Designing a minibinder against bacterial serine acetyltransferase

A phenylalanine on a helix near the start of the target, bacterial serine acetyltransferase, lay among the hydrophobic side chains of the binding site, with charged residues nearby. Nothing was measured in a laboratory: all structures and outcomes came from computational prediction.

Target sequence: MFIVNKLRFFRLSRKLGFSIGYDACDYGLVIPHYGTIVVGNTNRIGPYAVLHASTCITDTGRKIGKALSLSTGAKITGGEMLGDHIVVAANSVVTKSFPEGNVLLMGMPAVKKAELSDWYSSLKGEIKRRVDEVEKLRTKLQFE

Starting binder, 64 residues: SLIREIFEEAGYADSPLVEEVIERLEKIYPDDEQSRFAAMVFIRKLRSNPKFRKEVEKEQAAAA

Co-folded model of the target and the binder:
């Protein structure tokens, strides 16, 4: 049973253009579009990540908090620790740690452009709806 | 659906709890492959949850 699900994970990922580590992401993951997404399996990324197409997180044992939003073309190539609620702007490249979180990162190399509250509290639409509904389901099922 | 297939392949049948989870996840995640792929992460976390596993096993035993 476990082996069959792992095989399905990898087969579907190849079909969709994903090279996403089996253990890298947590619950509430949202992938709006298929296309090339690379996430090394030594990364540990918190729940409610949003991964857009043409993004990459290199395989360097990185810890990333909850609610990462990785915009189209964004890359994380450096840094050992990224906090909660980080938004990486389109085509930006993060090369160092931002452990405090709640920031908009922009540029190559990416720098802090703004302080953010929880990123999805300032958004409306489908992604916020999904986070809210997953949170309701998680709470009902009492898992962490 | 893909979500239902994943649960059935994992041996989750004859459980009202699993049926509810399937229905809610199908409402949460759109019917496109990348969204359903992302839902697999949620399902993996559920499978590793002892409380969820105990309740499902209890329900499956009662159905047998």

Each round was built on the current lead, initially this starting design. Substituted residues belonged to the binder, and the residues they touched belonged to the target.

Round 1 combined Glu9Trp, Arg44Val and Lys51Gln. The original residues had formed a salt bridge with target Arg8 and hydrogen bonds to the Cys25 backbone and Gln142, respectively. With these substitutions, the predicted interaction was undermined. Gln51 kept its hydrogen bond, but Trp9 and Val44 offered only packing, so lost polar contacts may have been responsible.

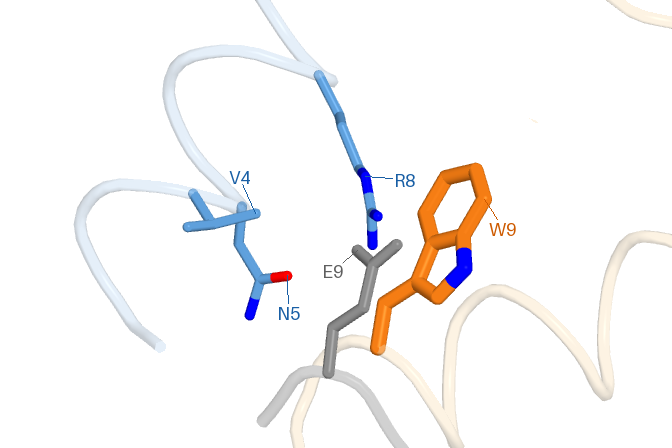
Glu9Trp beside target Val4, Asn5 and Arg8, with the old side chain gray, the new one orange and target residues blue. In every panel, a dashed line is a polar contact in that particular model; only those that persist from model to model count as bonds in the text.

Round 2 tried Leu2Gln, Glu9Leu, Gln34Met and Ser35Glu. Leu2 and Glu9 had contacted target Arg8, Gln34 had hydrogen-bonded to the Pro32 backbone, and Ser35 had grazed Arg130. The set was predicted to weaken binding. Glu35 gained a salt bridge with Arg130, perhaps too little to offset the lost Glu9 bridge and Gln34 hydrogen bond.

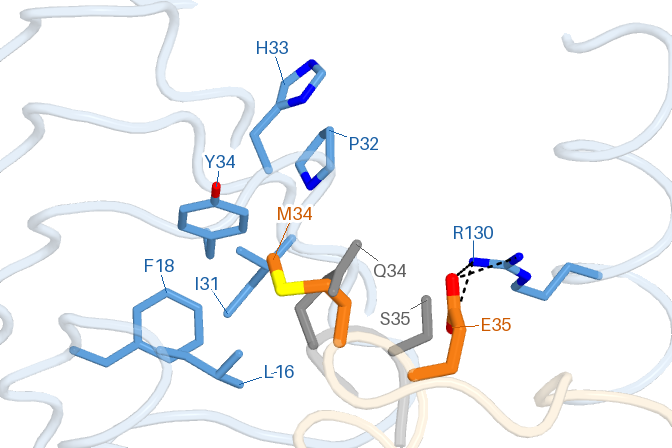
Gln34Met and Ser35Glu with target Ile31, Pro32, His33 and Arg130.

Round 3 made only Arg44Lys, in helix 3, where arginine had touched target Tyr22 and the Cys25 backbone. Predicted binding improved, and this design became the current lead. Lys44 hydrogen-bonded to the Tyr22 backbone and formed a salt bridge with Asp23, suggesting that the shorter side chain positioned its charge better against this loop.

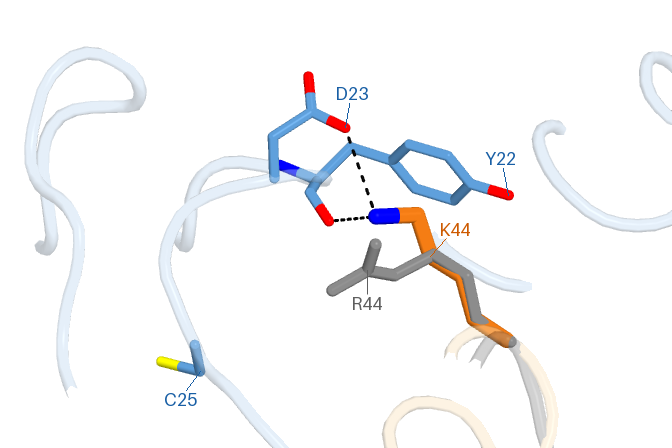
Arg44Lys with target Tyr22, Asp23 and Cys25.

Round 4 tested Leu25Lys in helix 2, where leucine had rested against target Leu137. Relative to the current lead, it seemed to disfavor complex formation in the model. Lys25 found no lasting partner, probably because a charged side chain suited this hydrophobic spot poorly.

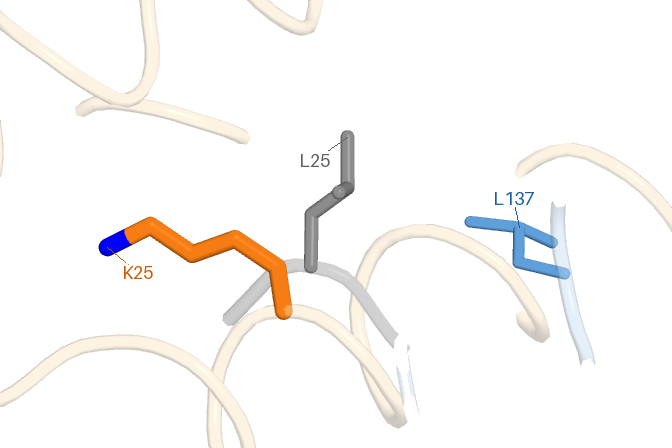
Leu25Lys with target Leu137.

Round 5 combined Glu20Gln, Met40Leu and Val41Phe. Glu20 had paired with target Lys140, Met40 had touched Arg8 and Phe9, and Val41 had met Cys25 and Asp26. The modelled complex was likely tighter, and all three were carried forward. Gln20 lost the salt bridge, Leu40 stayed on Phe9, and Phe41 reached Phe9, Cys25 and Leu29. The ring plausibly filled this hydrophobic patch better, although its contribution was not isolated.

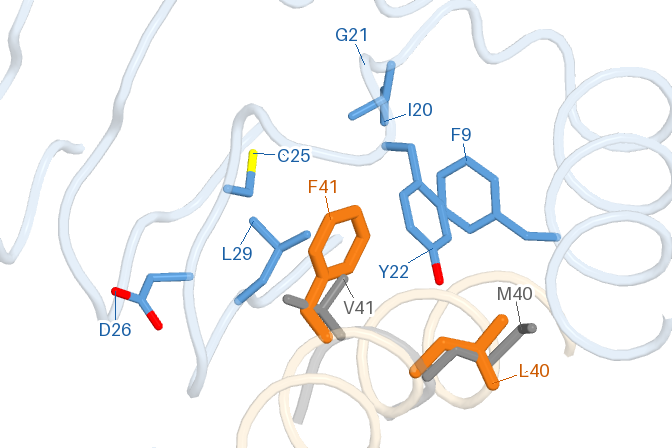
Val41Phe and Met40Leu with target Phe9, Cys25 and Leu29.

Round 6 tried Ile6Val, Glu9Asp and Gln20Glu. Ile6 and Glu9, in helix 1, had contacted target Asn5 and Arg8, while Gln20 had brushed Lys140. Predicted binding was about flat, and the current lead stayed. Val6 made little contact, Asp9 kept the Arg8 salt bridge, and Glu20 regained its bridge to Lys140, so small gains and losses may have balanced.

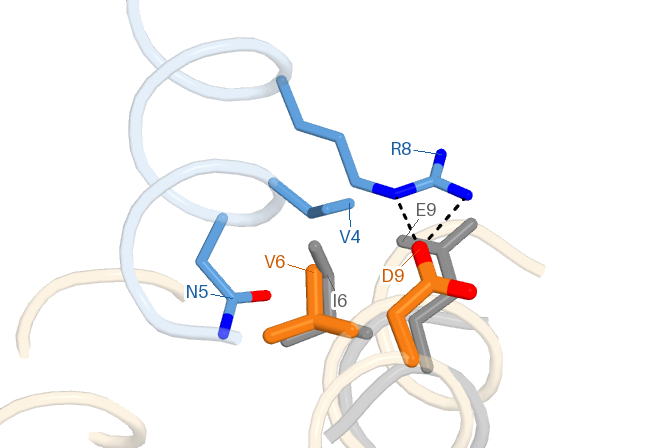
Glu9Asp and Ile6Val with target Val4, Asn5 and Arg8.

Round 7 introduced Ile6Tyr, Lys27Gln, Ile28Gln and Glu33Asp. Ile6 had touched target Asn5 and Arg8, Lys27 had grazed Arg129, Ile28 had lain against Glu133, Val134 and Leu137, and Glu33 against Leu12, Lys15 and Leu16. With these changes, the computed interaction was undermined. Gln28 retained only Glu133, Tyr6 only Arg8, and Asp33 lost Leu12, pointing to reduced hydrophobic packing as a possible cause.

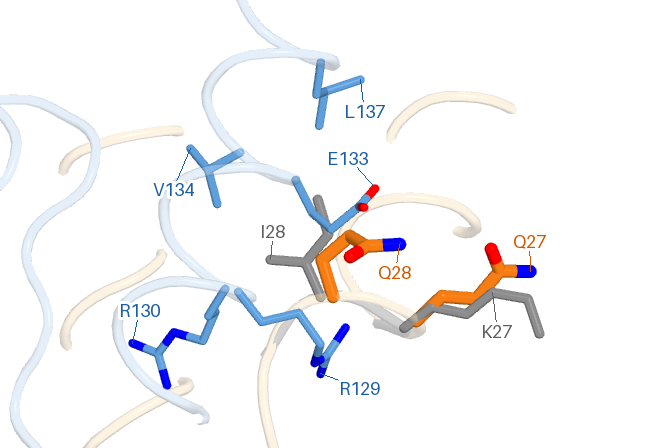
Ile28Gln and Lys27Gln with target Arg129, Glu133, Val134 and Leu137.

Round 8 joined Ile6Val and Glu9Asp, again opposite target Asn5 and Arg8, with Glu33Pro and Asn49Gln. Glu33 had paired with Lys15, and Asn49 had touched Phe143. The set was predicted to improve binding and became the current lead. Gln49 added a hydrogen bond to the Glu144 backbone, while Pro33 touched Leu16 and may have steadied the start of helix 3. Given round 6, these two were the likelier contributors, though neither was tested alone.

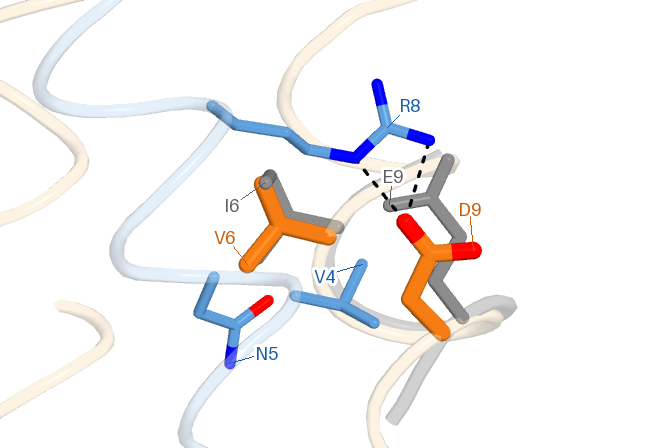
Glu9Asp and Ile6Val beside target Val4, Asn5 and Arg8.

Round 9 tried Phe41Leu, Gln49Ala and Lys51Arg. Phe41 had contacted target Phe9, Cys25 and Leu29, Gln49 had met Phe143 and Glu144, and Lys51 had bonded to Gln142. Predicted binding worsened sharply. Arg51 added a hydrogen bond to the Lys140 backbone, but Leu41 lost Cys25 and Ala49 lost Glu144, suggesting that the smaller side chains lacked reach.

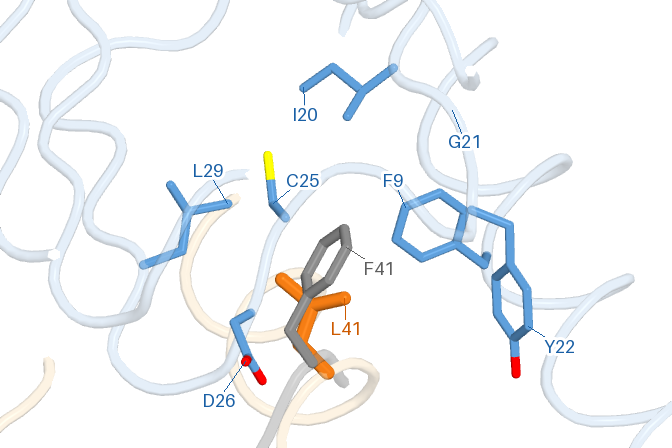
Phe41Leu with target Phe9, Cys25 and Leu29.

Round 10 combined Leu25Met, Lys27Arg and Phe41Ile, at positions facing target Leu137, Arg129 and the Phe9 patch, respectively. Relative to the current lead, they seemed to strongly disfavor complex formation in the model. Arg27 gained a salt bridge with Glu133, but Met25 left Leu137 and Ile41 met Phe9 without an aromatic ring. Either loss could have outweighed the gain.

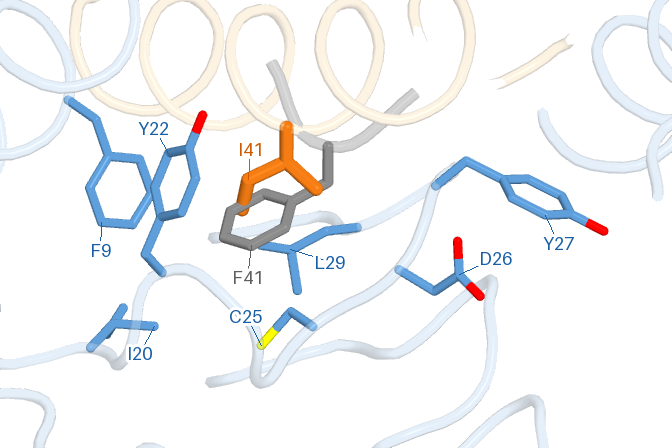
Phe41Ile with target Phe9, Cys25, Asp26 and Leu29.

Round 11 made Asp9Lys, Leu17Val, Gln34Val and Lys44Leu. Asp9 had paired with target Arg8, Leu17 had skimmed Leu141, and Gln34 and Lys44 had bonded to the Pro32 and Tyr22 backbones. The modelled complex was likely much looser. Lys9 placed a positive charge beside Arg8, and both backbone hydrogen bonds vanished, so repulsion and lost polar contacts probably acted together.

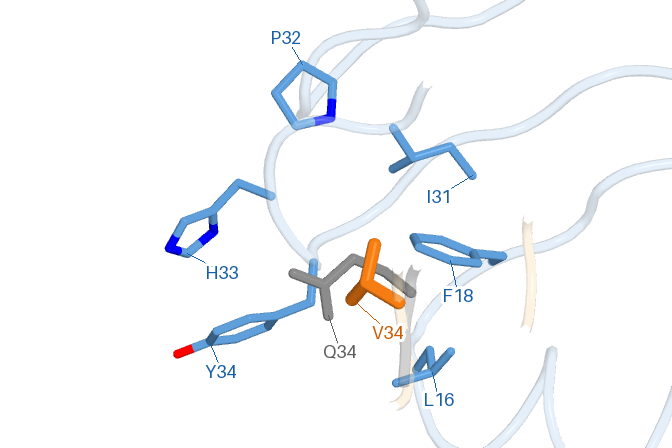
Gln34Val with target Phe18, Ile31, Pro32 and Tyr34.

Round 12 tested Arg24Asn, Gln34Ala and Phe41Ile. Arg24 had paired with target Glu133, Gln34 had lain along the loop from Ile31 to Tyr34, and Phe41 had occupied the Phe9 patch. Predicted binding was down. Ile41 kept the ring's partners, but Asn24 lost the salt bridge and Ala34 scarcely reached the loop, which may account for the decline.

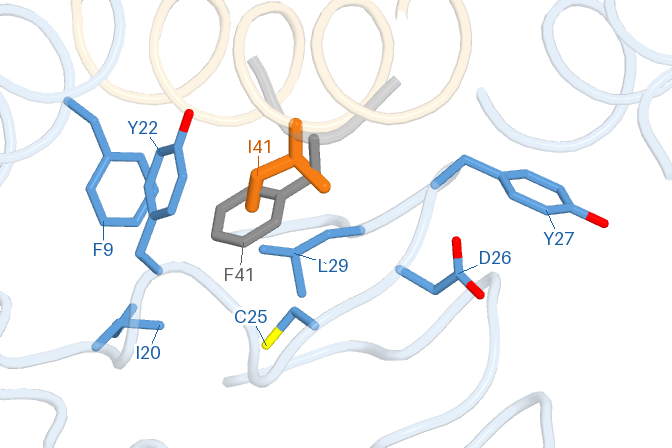
Phe41Ile beside target Phe9, Cys25, Asp26 and Leu29.

Round 13 made only Phe37Gln, in helix 3. The ring had nestled among target Phe9, Leu12, Ser13, Leu16, Phe18 and Ile31. Due to this substitution, the predicted interaction was severely undermined. Gln37 hydrogen-bonded to Ser13 and the Phe9 backbone but lost Leu16 and Ile31. Polar bonds apparently could not replace a ring buried in this largely hydrophobic pocket.

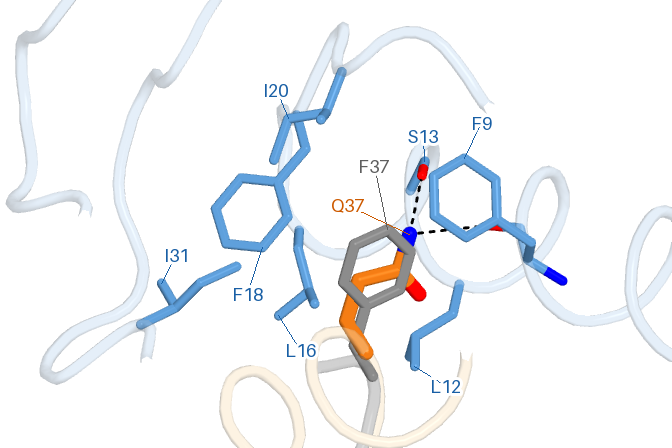
Phe37Gln with target Phe9, Ser13, Leu16, Phe18 and Ile31.

Round 14 combined Ile28His, Gln34Trp and Pro50His. Ile28 had touched target Arg129, Glu133 and Leu137, Gln34 the Pro32 loop, and Pro50 Glu144. The set was predicted to weaken binding greatly. His28 shifted to Arg130 and Val134, Trp34 lost the Pro32 hydrogen bond, and His50 made no stable contact. The bulkier rings may have fitted poorly.

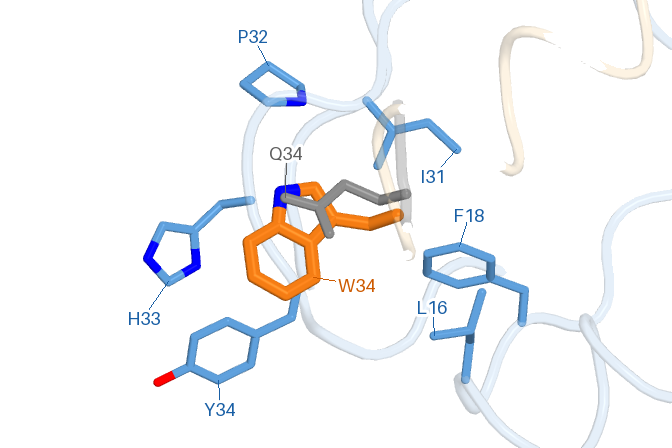
Gln34Trp with target Phe18, Ile31, Pro32 and His33.

Round 15 tried Ser35Trp, Phe37Lys and Arg47Gln. Ser35 had hydrogen-bonded to target Arg130, Phe37 had filled its pocket, and Arg47 had brushed Met1 and Asn5. Computed binding worsened greatly. Trp35 traded its hydrogen bond for packing, Gln47 lost contact, and Lys37 reached only Leu16 and Phe18. A charge in the hydrophobic pocket was a probable cost, consistent with round 13.

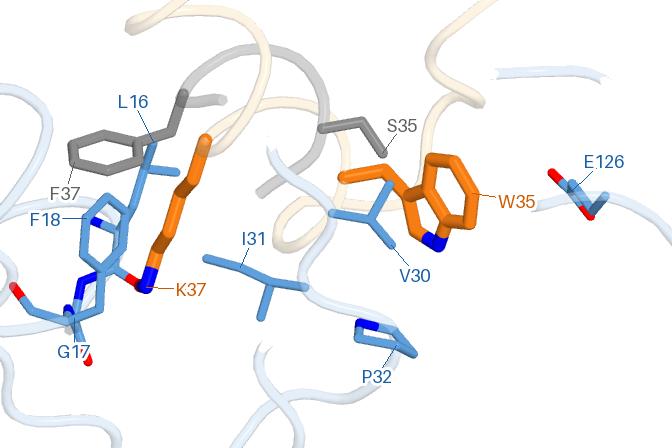
Phe37Lys and Ser35Trp with target Leu16, Phe18 and Val30.

Round 16 introduced Asp9Ser, Val21Ile, Ala38Ile and Phe41Ile. Asp9 had paired with target Arg8, Val21 had touched Leu141, Ala38 had met Leu29 and Ile31, and Phe41 the Phe9 patch. Relative to the current lead, modelled complex formation seemed strongly disfavored. Ser9 lost the salt bridge, Ile21 moved to Leu137, Ile38 kept its partners, and Ile41 lost Leu29. Both the missing charge and the missing ring may have mattered.

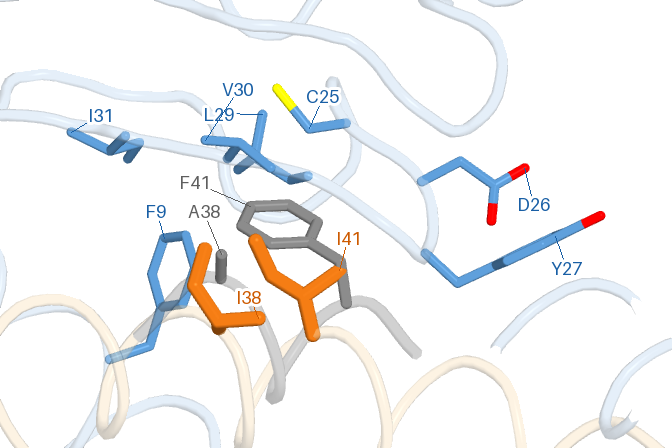
Phe41Ile and Ala38Ile with target Phe9, Cys25, Leu29 and Ile31.

Round 17 combined Ile28Trp, Phe37Leu and Leu46Phe. Ile28 had rested on target Glu133 and Leu137, Phe37 in its pocket, and Leu46 on Leu141 and Phe143. The predicted complex was likely far looser. Trp28 moved toward Val30 and Arg130, Phe46 lost Leu141, and Leu37 reached only Phe9, Leu12 and Phe18, suggesting that shape mattered as well as hydrophobicity.

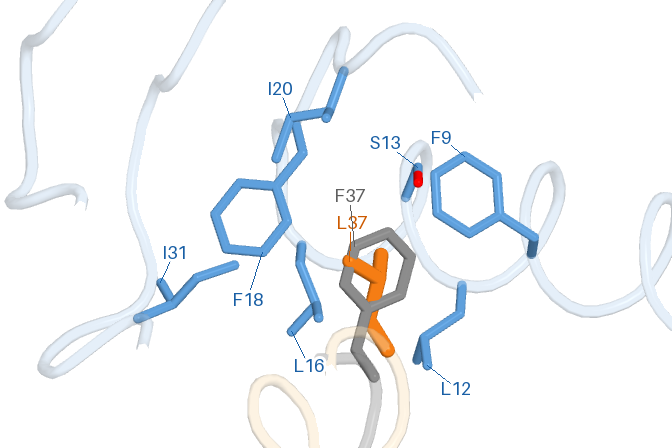
Phe37Leu with target Phe9, Leu12, Leu16, Phe18 and Ile31.

The best design came from round 8 and was predicted to bind far better than the start. It carried Ile6Val, Glu9Asp, Glu20Gln, Glu33Pro, Met40Leu, Val41Phe, Arg44Lys and Asn49Gln.

Final binder: SLIREVFEDAGYADSPLVEQVIERLEKIYPDDPQSRFAALFFIKKLRSQPKFRKEVEKEQAAAA

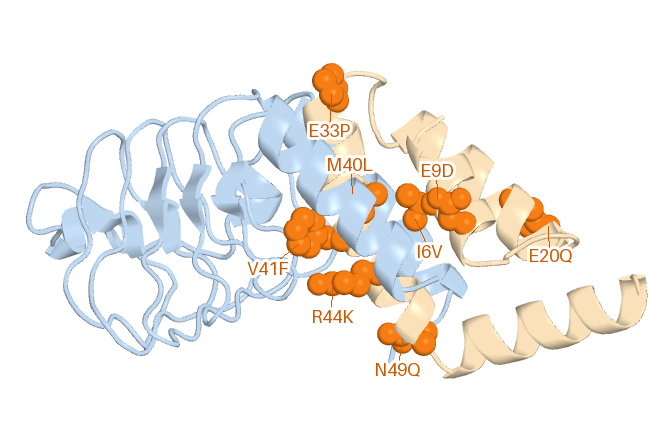
The final complex, with the target pale blue, the binder pale orange and side chains that differ from the start as orange spheres.

Overall, the predictions favored a binder whose helix 3 set two aromatic rings, Phe37 and Phe41, against the hydrophobic surface around target Phe9. Around this core they favored Gln34 and Lys44 for hydrogen bonds to the target backbone, with Gln49 possibly adding another. They also favored aliphatic Leu25 and Ile28 against target Leu137, and an acidic residue at binder position 9 facing target Arg8. The evidence was most direct at binder positions 25, 37 and 44, which were each changed alone. The predictions argued against polar or charged residues at the hydrophobic contacts, smaller side chains in place of either ring, replacement of Gln34, and a positive charge beside target Arg8.